Side-chain changes in a nanobody modelled against an ATP-binding protein

Target, an ATP-binding protein: MSEKLVIRKEATLEELDSILDAVEDFGEREDWPPAVLFKAKLAIEEMGINVAKHGRVDKAPHIEITVTSDPDALTIGIEDDGRPFDPLHDAPPPDLTSPIEDRPIGGLGIHFVREMMDEMTYRHEDGKNCLALTLNRVE

Starting nanobody, numbered sequentially along the chain: QVQLVETGGGLVQPGGSLRLSCTASGFTIEGYYLTWYRQAPGKQRELVAVIADDNGRRNYTDSVRGRFTISRDNTKNMVYLQMNSLKPEDTAVYYCNVVGFGSWGQGTQVTVSS

Predicted structure:
């Protein structure tokens, strides 16, 4: 039977700290390997900061984090009601050969998350950005 | 050609310290996420530390938090890992990397004798 954690907050840096604490507690209860817990927290932090940055108009967007813990893998759902943003297509890839002034501004944390995750998918539904991240629990 | 070369490994007693260095050539590290990984014998390579591109945020795996410090010197094009209070469990080959680099250097061996 899978276990699930659902957290709904405003996407602010203060609320992100509380989200990360809850994920740590959940991962400890679920006996996640330390490397998996580390990657999950990093991914949630990077994507949460990204959501906070993209919800700029007058108010922080709302963010919902869903963590589903299965014996073989965990799935992290990240939904926000901010401006549409597809991190898989809207964040330019790193370019190690270009001068610093020609490199993409922002979004590099997203590429770090892509390197850490076993799977990363995006959809936009019902006015929400819906991101799904998968980490296998087998090293 | 883009290269990352790790140095500074060695044999050290438990409780000792080492400082690992990573020299980048063929590109500038400024603006990139920089990482240290390690691979112990018979284990998969694991992420140890990361330093972010835009605000210098640093994150560490729990087993090294409080003992290891990742840092960067963009003017020298170098990445560092200061390792204090070393334990036998820290014995591994250590690799630096840049997000998006796509390949690994030879790494530097750290051995903590017990």
């Amino acid at each position: 039977m899978s276990e699930k954690l659902v957290i709904r907050k405003e996407a602010t840096l203060e609320e992100l700290d509380s989200i990360l604490d809850a994920v740590e507690d959940f991962g400890e209860r679920e006996d996640w390997p330390p490397a998996v817990l580390f990657k999950a927290k990093l991914a949630i932090e990077e994507m949460g900061i990204n959501v906070a940055k993209h919800g700029r108009v007058d108010k922080a967007p709302h963010i919902e984090i869903t963590v589903t813990s299965d014996p073989d893998a965990l799935t992290i759902g990240i939904e926000d009601d901010g401006r549409p943003f597809d991190p898989l297509h809207d964040a330019p890839p790193p370019d190690l050969t270009s001068p610093i002034e020609d490199r993409p501004i922002g979004g590099l944390g997203i590429h770090f998350v892509r390197e850490m995750m076993d799977e990363m998918t995006y959809r936009h539904e019902d006015g929400k950005n819906c991101l799904a991240l998968t980490l296998n629990r087998v090293e | 050609q883009v290269q990352l070369v790790e140095t500074g490994g060695g044999l050290v007693q438990p409780g000792g310290s080492l400082r690992l260095s990573c020299t980048a050539s063929g590109f500038t590290i400024e603006g990139y996420y920089l990482t240290w990984y390690r691979q112990a014998p018979g284990k998969q390579r694991e992420l140890v530390a990361v330093i972010a591109d835009d605000n210098g945020r640093r994150n560490y795996t729990d087993s090294v938090r409080g003992r290891f410090t990742i840092s960067r010197d963009n003017t020298k094009n170098m990445v560092y890992l200061q390792m204090n209070s070393l334990k036998p469990e820290d014995t591994a080959v250590y690799y630096c990397n840049v997000v998006g680099f796509g390949s690994w250097g030879q790494g530097t061996q750290v051995t903590v004798s017990s």

All structures and binding outcomes described here were computed rather than measured.

Round 1 evaluated V99L, which was predicted to bind more weakly than the parent sequence, at this stage the starting nanobody. Val99, in the binder's CDR3, had packed against target His111 and Phe112. The leucine variant could not be placed reliably on the target, perhaps because the site suited valine's compact shape.

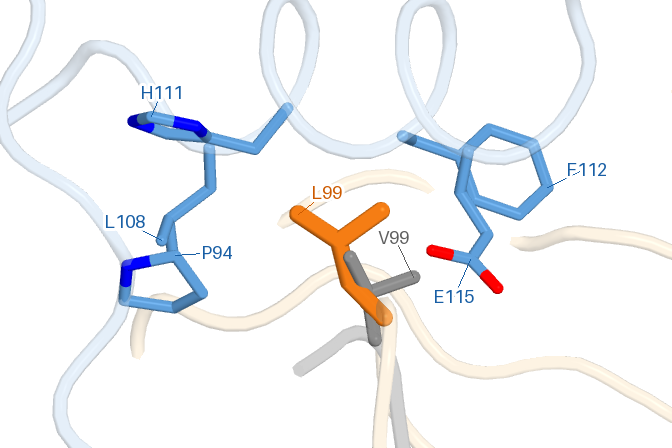
V99L near target His111 and Phe112, with the old side chain in gray, the new one in orange and target residues in blue. In every panel, a dashed line is a polar contact in that particular model; the description keeps to bonds found in a majority of the models.

For E30I in round 2, the likely result was no change in binding. Both glutamate and isoleucine at this CDR1 position rested against target Ile100, so the more hydrophobic side chain brought no evident benefit. Nearby, binder Thr28 lost a hydrogen bond to target Arg103. The parent sequence was retained.

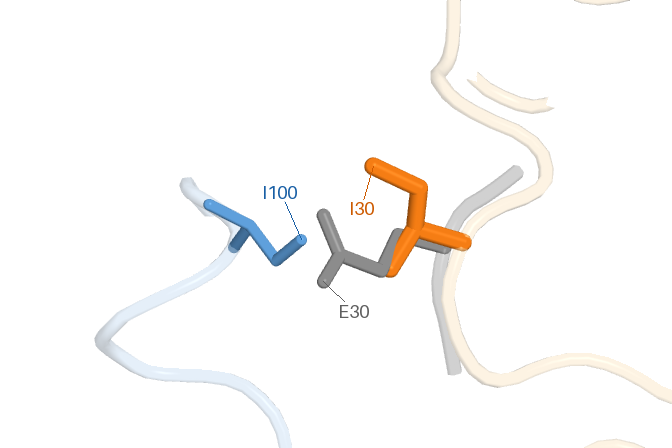
E30I beside target Ile100.

Round 3 considered Y33H+D53F, which greatly lowered the predicted affinity. Tyr33 in CDR1 had hydrogen-bonded to target Glu46 and packed against it, Leu108, Gly109 and Phe112, whereas Asp53 in CDR2 had only grazed target Leu108. The variant gave no dependable complex. Losing the tyrosine seemed the likelier cause, but the changes were not separated.

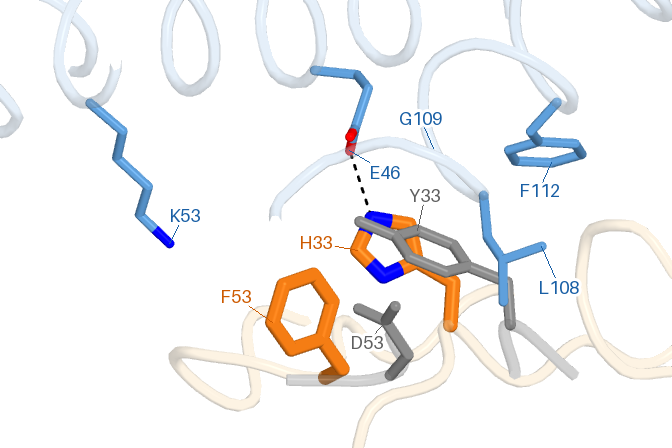
Y33H+D53F with target Glu46, Lys53, Leu108 and Phe112.

As for R57S in round 4, the modelled binding was far looser. Arg57 in CDR2 had formed a salt bridge with target Glu46 and lain against target Ile49. The variant's placement was uncertain, but short, neutral serine plausibly left this acidic part of the target without a positive partner.

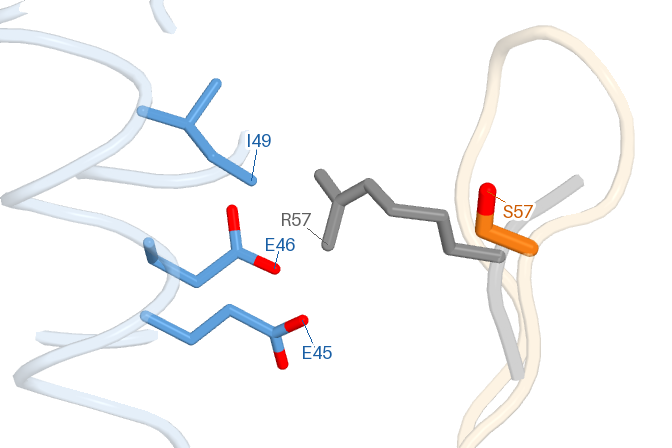
R57S laid onto the earlier design's pose, with target Glu45, Glu46 and Ile49.

When changed by F27W+V99G in round 5, the binder was expected to bind less strongly. Phe27 in CDR1 had contacted target Leu96, while binder Val99 had covered target His111 and Phe112. With no reliable structure, either the bulkier tryptophan or the missing valine side chain could have been responsible.

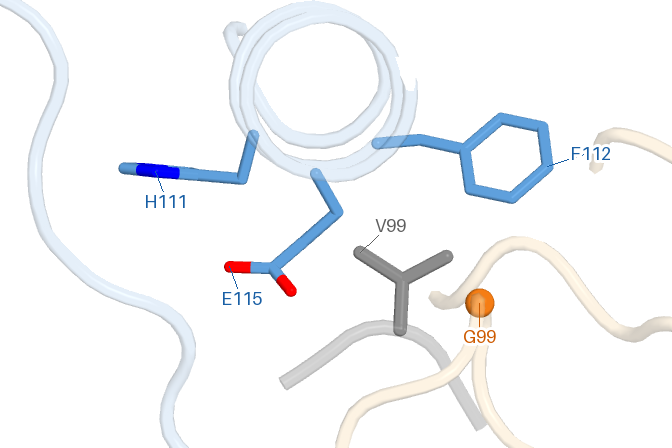
V99G near target His111, Phe112 and Glu115.

Round 6 evaluated T28P, which was predicted to bind about as strongly as the parent sequence and was not kept. Thr28 in CDR1 had hydrogen-bonded to target Arg103 through its backbone and side chain, whereas proline merely brushed target Ile100. Those bonds apparently contributed little, as is common where water can replace a polar partner.

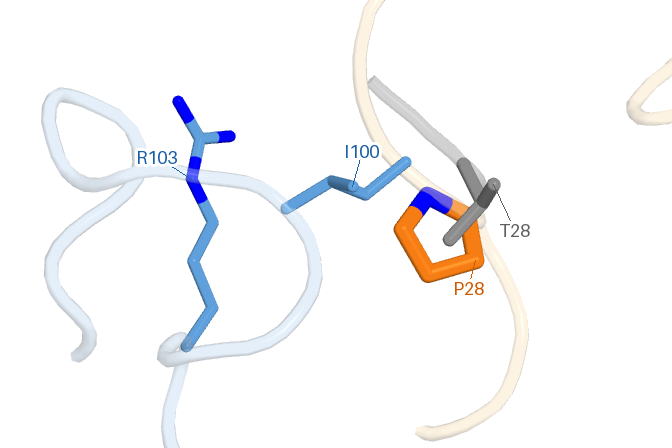
T28P with target Ile100 and Arg103.

For T28S+F101L in round 7, the likely result was better binding. Ser28 kept only the backbone hydrogen bond to target Arg103, and Leu101 in CDR3 took over the phenylalanine's contact with target Leu96. Binder Val2 also gained packing against target Leu96, as did binder Val99 against target Pro94. This suggested a closer fit along that target loop, although neither change could be credited alone. Both entered the parent sequence.

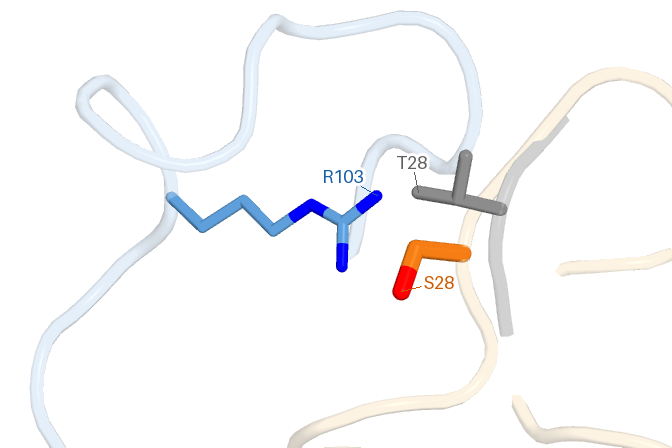
T28S beside target Arg103.

Round 8 considered N59Y, which sharply lowered the computed affinity. Asn59 in CDR2 had sat against target Phe38 and Leu42 and hydrogen-bonded to target Glu45. No trustworthy arrangement emerged for the variant, and the large ring may have lacked room against this helix.

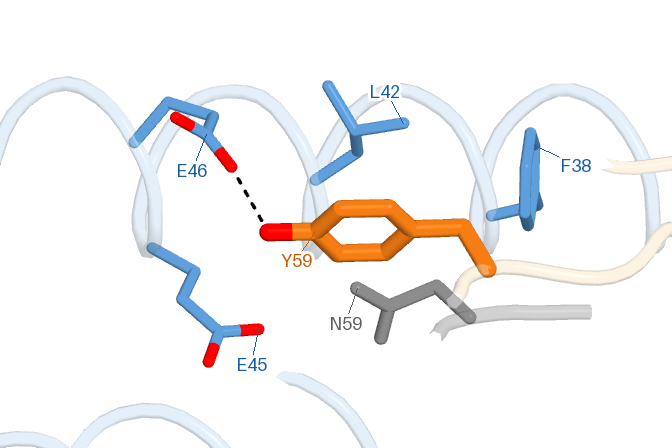
N59Y with target Phe38, Leu42 and Glu45.

With Y33N in round 9, the modelled binding was much looser. Binder Tyr33 had linked target Glu46 to the nonpolar patch of target Leu108, Gly109 and Phe112. The new contacts could not be established, but asparagine, although able to hydrogen-bond, probably lacked the reach and surface of the ring.

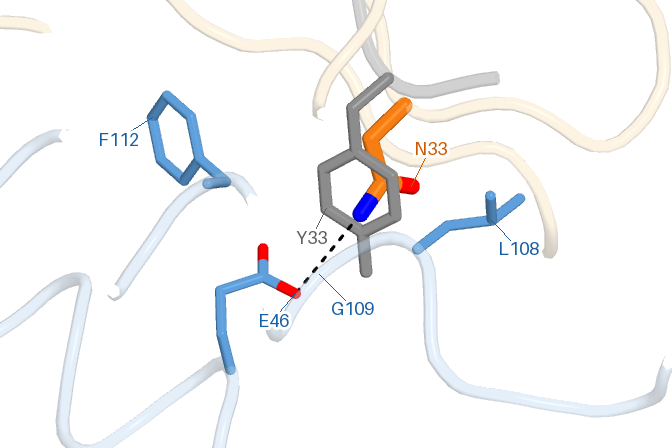
Y33N with target Glu46, Leu108, Gly109 and Phe112.

When changed by Y33T in round 10, the binder was expected to bind far less strongly. Again the complex was poorly defined. Threonine retained a hydroxyl but held it near the backbone, presumably too far away to replace the tyrosine's bond to target Glu46, and offered little surface for target Leu108 and Phe112.

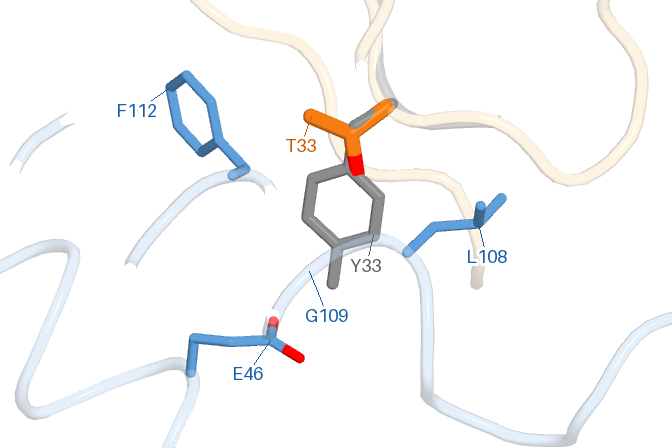
Y33T with target Glu46, Leu108, Gly109 and Phe112.

Round 11 evaluated D54E, which was predicted to bind about as well as the parent sequence and was not carried forward. Asp54 in CDR2 had formed a salt bridge with target Lys53, while the longer glutamate found no lasting partner. That ion pair therefore appeared dispensable.

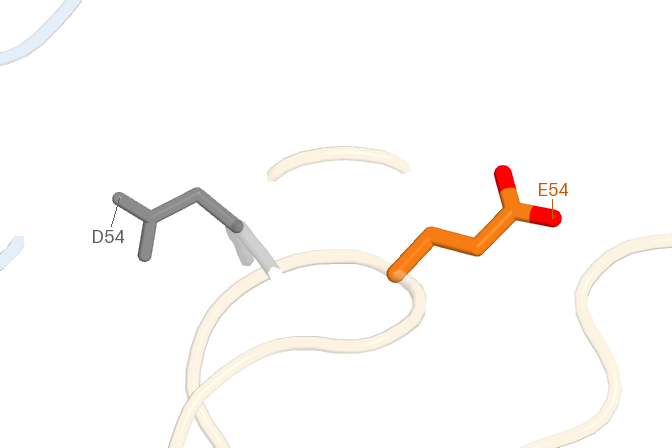
D54E, with the old binder laid onto the new pose and no target residue close enough to draw.

For G100V in round 12, the likely result was worse binding. Gly100 in CDR3 had made only glancing contact with target Pro94, Leu96 and Glu115. Valine packed against target Pro94, but binder Val99 lost that same contact, and binder Val2 and Tyr33 lost their packing against target Leu96 and Leu108, respectively. The added side chain seemed to displace its neighbours.

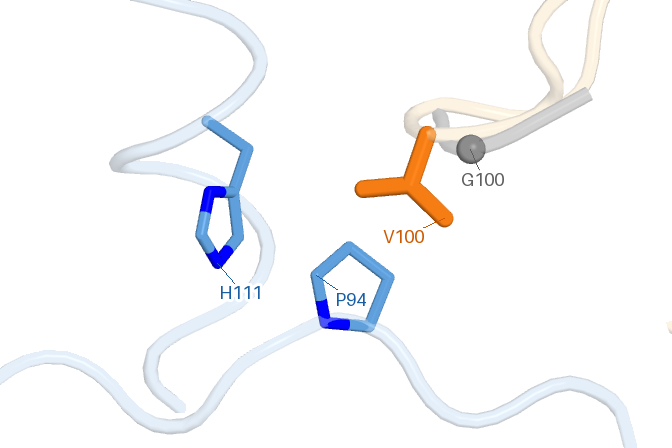
G100V with target Pro94 and His111.

Round 13 considered V99N, which lowered the predicted affinity. Binder Val99 had nestled among target Pro94, His111, Phe112 and Glu115. Of these, asparagine kept only Phe112. It added a hydrogen bond to the backbone of target Leu108, against which binder Tyr33 no longer packed. Together with the leucine and glycine variants, this pointed to a need for a compact nonpolar side chain.

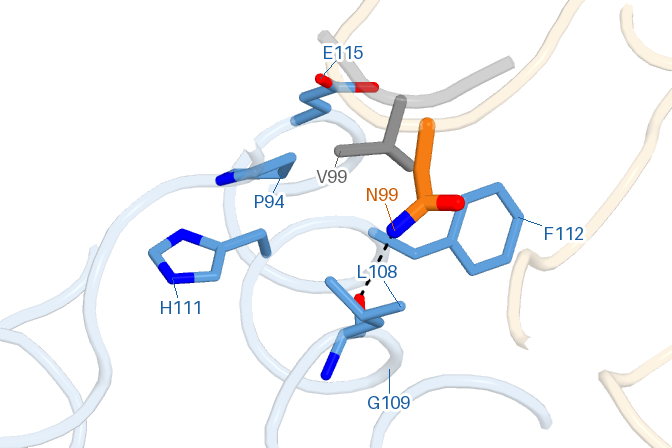
V99N among target Pro94, Leu108, His111, Phe112 and Glu115.

As for L101V in round 14, the modelled binding was looser. Valine still touched target Leu96, and binder Leu47 gained contact with target Phe112, but binder Val2 and Val99 lost their packing against target Leu96 and Pro94, respectively. The shorter side chain may have supported this hydrophobic cluster less well.

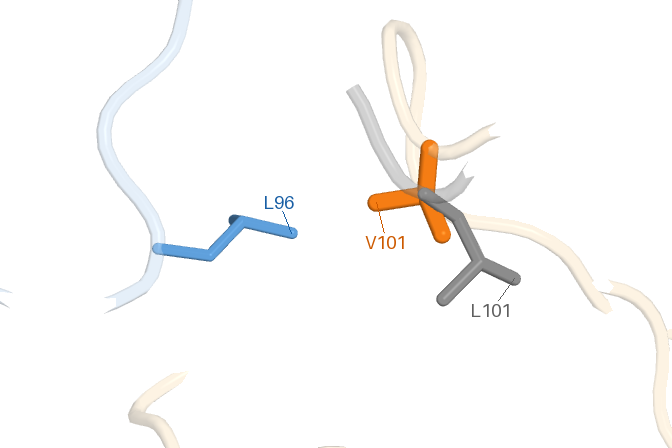
L101V beside target Leu96.

When changed by L101T in round 15, the binder was expected to bind less strongly. Threonine also reached target Leu96. Binder Leu47 gained packing against target Phe112, and binder Asp62 no longer lay near the like charge of target Glu24, but binder Tyr33 and Thr35 both stopped packing against target Phe112. Short, beta-branched residues thus appeared to suit position 101 less well than leucine.

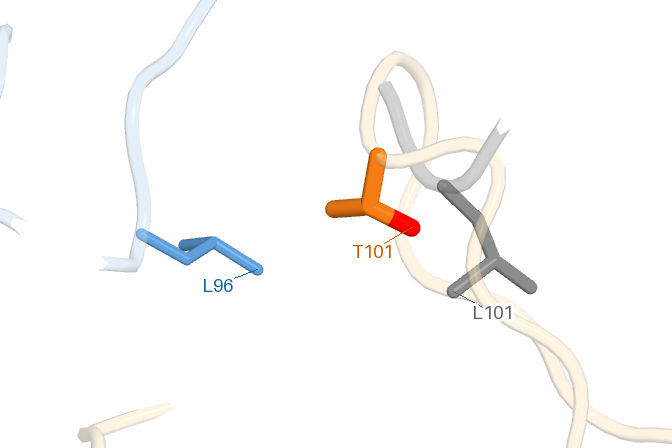
L101T beside target Leu96.

Round 16 evaluated A52R, which was predicted to bind more strongly than the parent sequence and replaced it. Ala52 in CDR2 had made no consistent contact, whereas arginine formed salt bridges with target Glu45 and Glu46. Framework Leu47 also gained packing against target Phe112. The long, positive side chain apparently outweighed the loss of packing by binder Val2 on target Leu96 and binder Arg57 on target Ile49, and of the hydrogen bond from binder Asn59 to target Glu45.

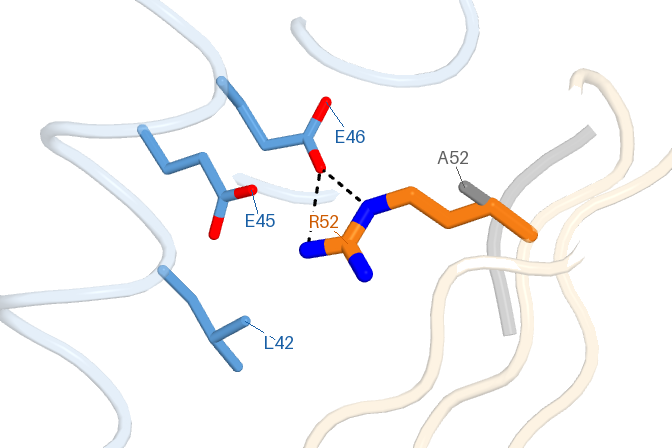
A52R with target Leu42, Glu45 and Glu46.

For Y33S in round 17, the likely result was far worse binding. The variant had no well-defined position on the target. Serine was presumably too small to span target Glu46, Leu108, Gly109 and Phe112 as tyrosine had, and the presence of binder Arg52 did not compensate.

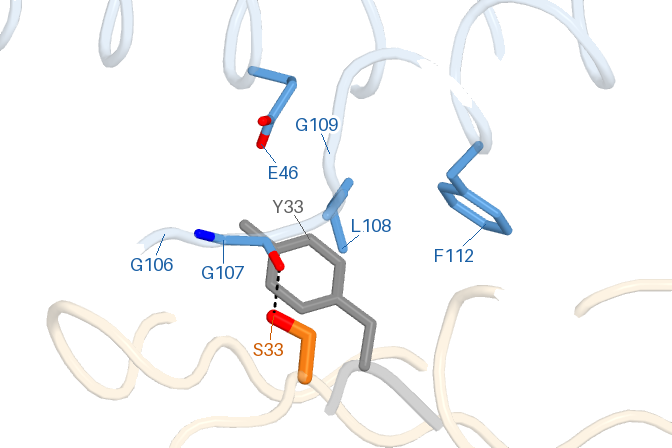
Y33S with target Glu46, Gly106 to Gly109 and Phe112.

Round 18 considered Y32G, which greatly raised the predicted affinity and was kept. Tyr32 in CDR1 had packed against target Pro94, Leu96, Arg103 and Leu108 and hydrogen-bonded to the backbone of target Asp95, while glycine only skimmed target Leu108. The binder's framework Glu46 gained contact with target Ala35, and binder Arg52 with target Leu42. Binder Ser28 lost its backbone bond to target Arg103, and binder Arg57 its salt bridge to target Glu46. These contacts did not explain so large a gain, although a smaller, more flexible residue may have let the binder settle differently.

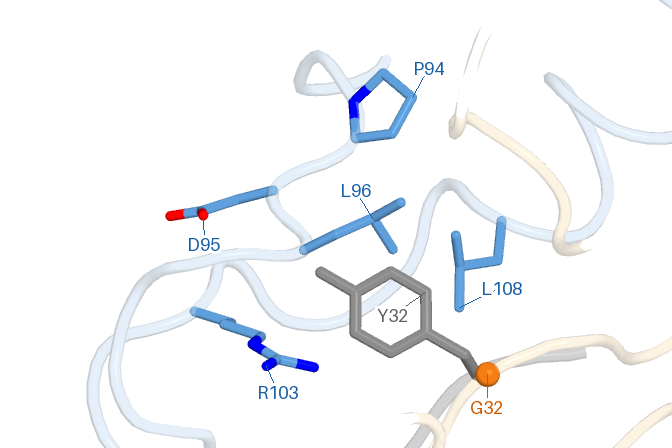
Y32G with target Pro94, Asp95, Leu96, Arg103 and Leu108.

The best design overall carried T28S+Y32G+A52R+F101L, had a confidently modelled interface and was predicted to bind far more strongly than the starting nanobody.

Final sequence: QVQLVETGGGLVQPGGSLRLSCTASGFSIEGGYLTWYRQAPGKQRELVAVIRDDNGRRNYTDSVRGRFTISRDNTKNMVYLQMNSLKPEDTAVYYCNVVGLGSWGQGTQVTVSS

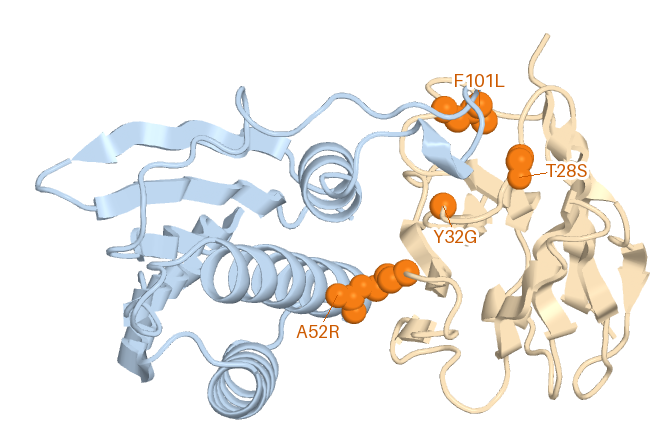
The final complex, with the target in pale blue, the binder in pale orange and the side chains that differ from the start as orange spheres.

Overall, the predictions favored a binder that covered the target's nonpolar surfaces and supplied positive charge to its acidic helix. Binder Tyr33 was central, its ring lying against target Leu108, Gly109 and Phe112 while it hydrogen-bonded to target Glu46. Binder Arg52 paired with target Glu45 and Glu46, and binder Leu47, Val50, Asn59 and Thr61 together covered target Phe38, Leu42 and Phe112. In CDR3, the preferred residues were compact Val99 against target His111 and Phe112, Gly100 with its backbone bonded to target Glu115, and Leu101, which joined binder Phe27 and Val98 around target Leu96. At binder position 32, glycine was strongly preferred to tyrosine despite touching less of the target.

The predictions disfavored replacing binder Tyr33, placing a bulky ring at position 59, lengthening Val99 or making it polar, filling position 100 with valine, and shortening Leu101. Serine at binder position 57 was also costly, although it was tested only before Arg52 arrived. By contrast, the polar contacts of binder positions 28 and 54 could be lost with little effect on predicted binding.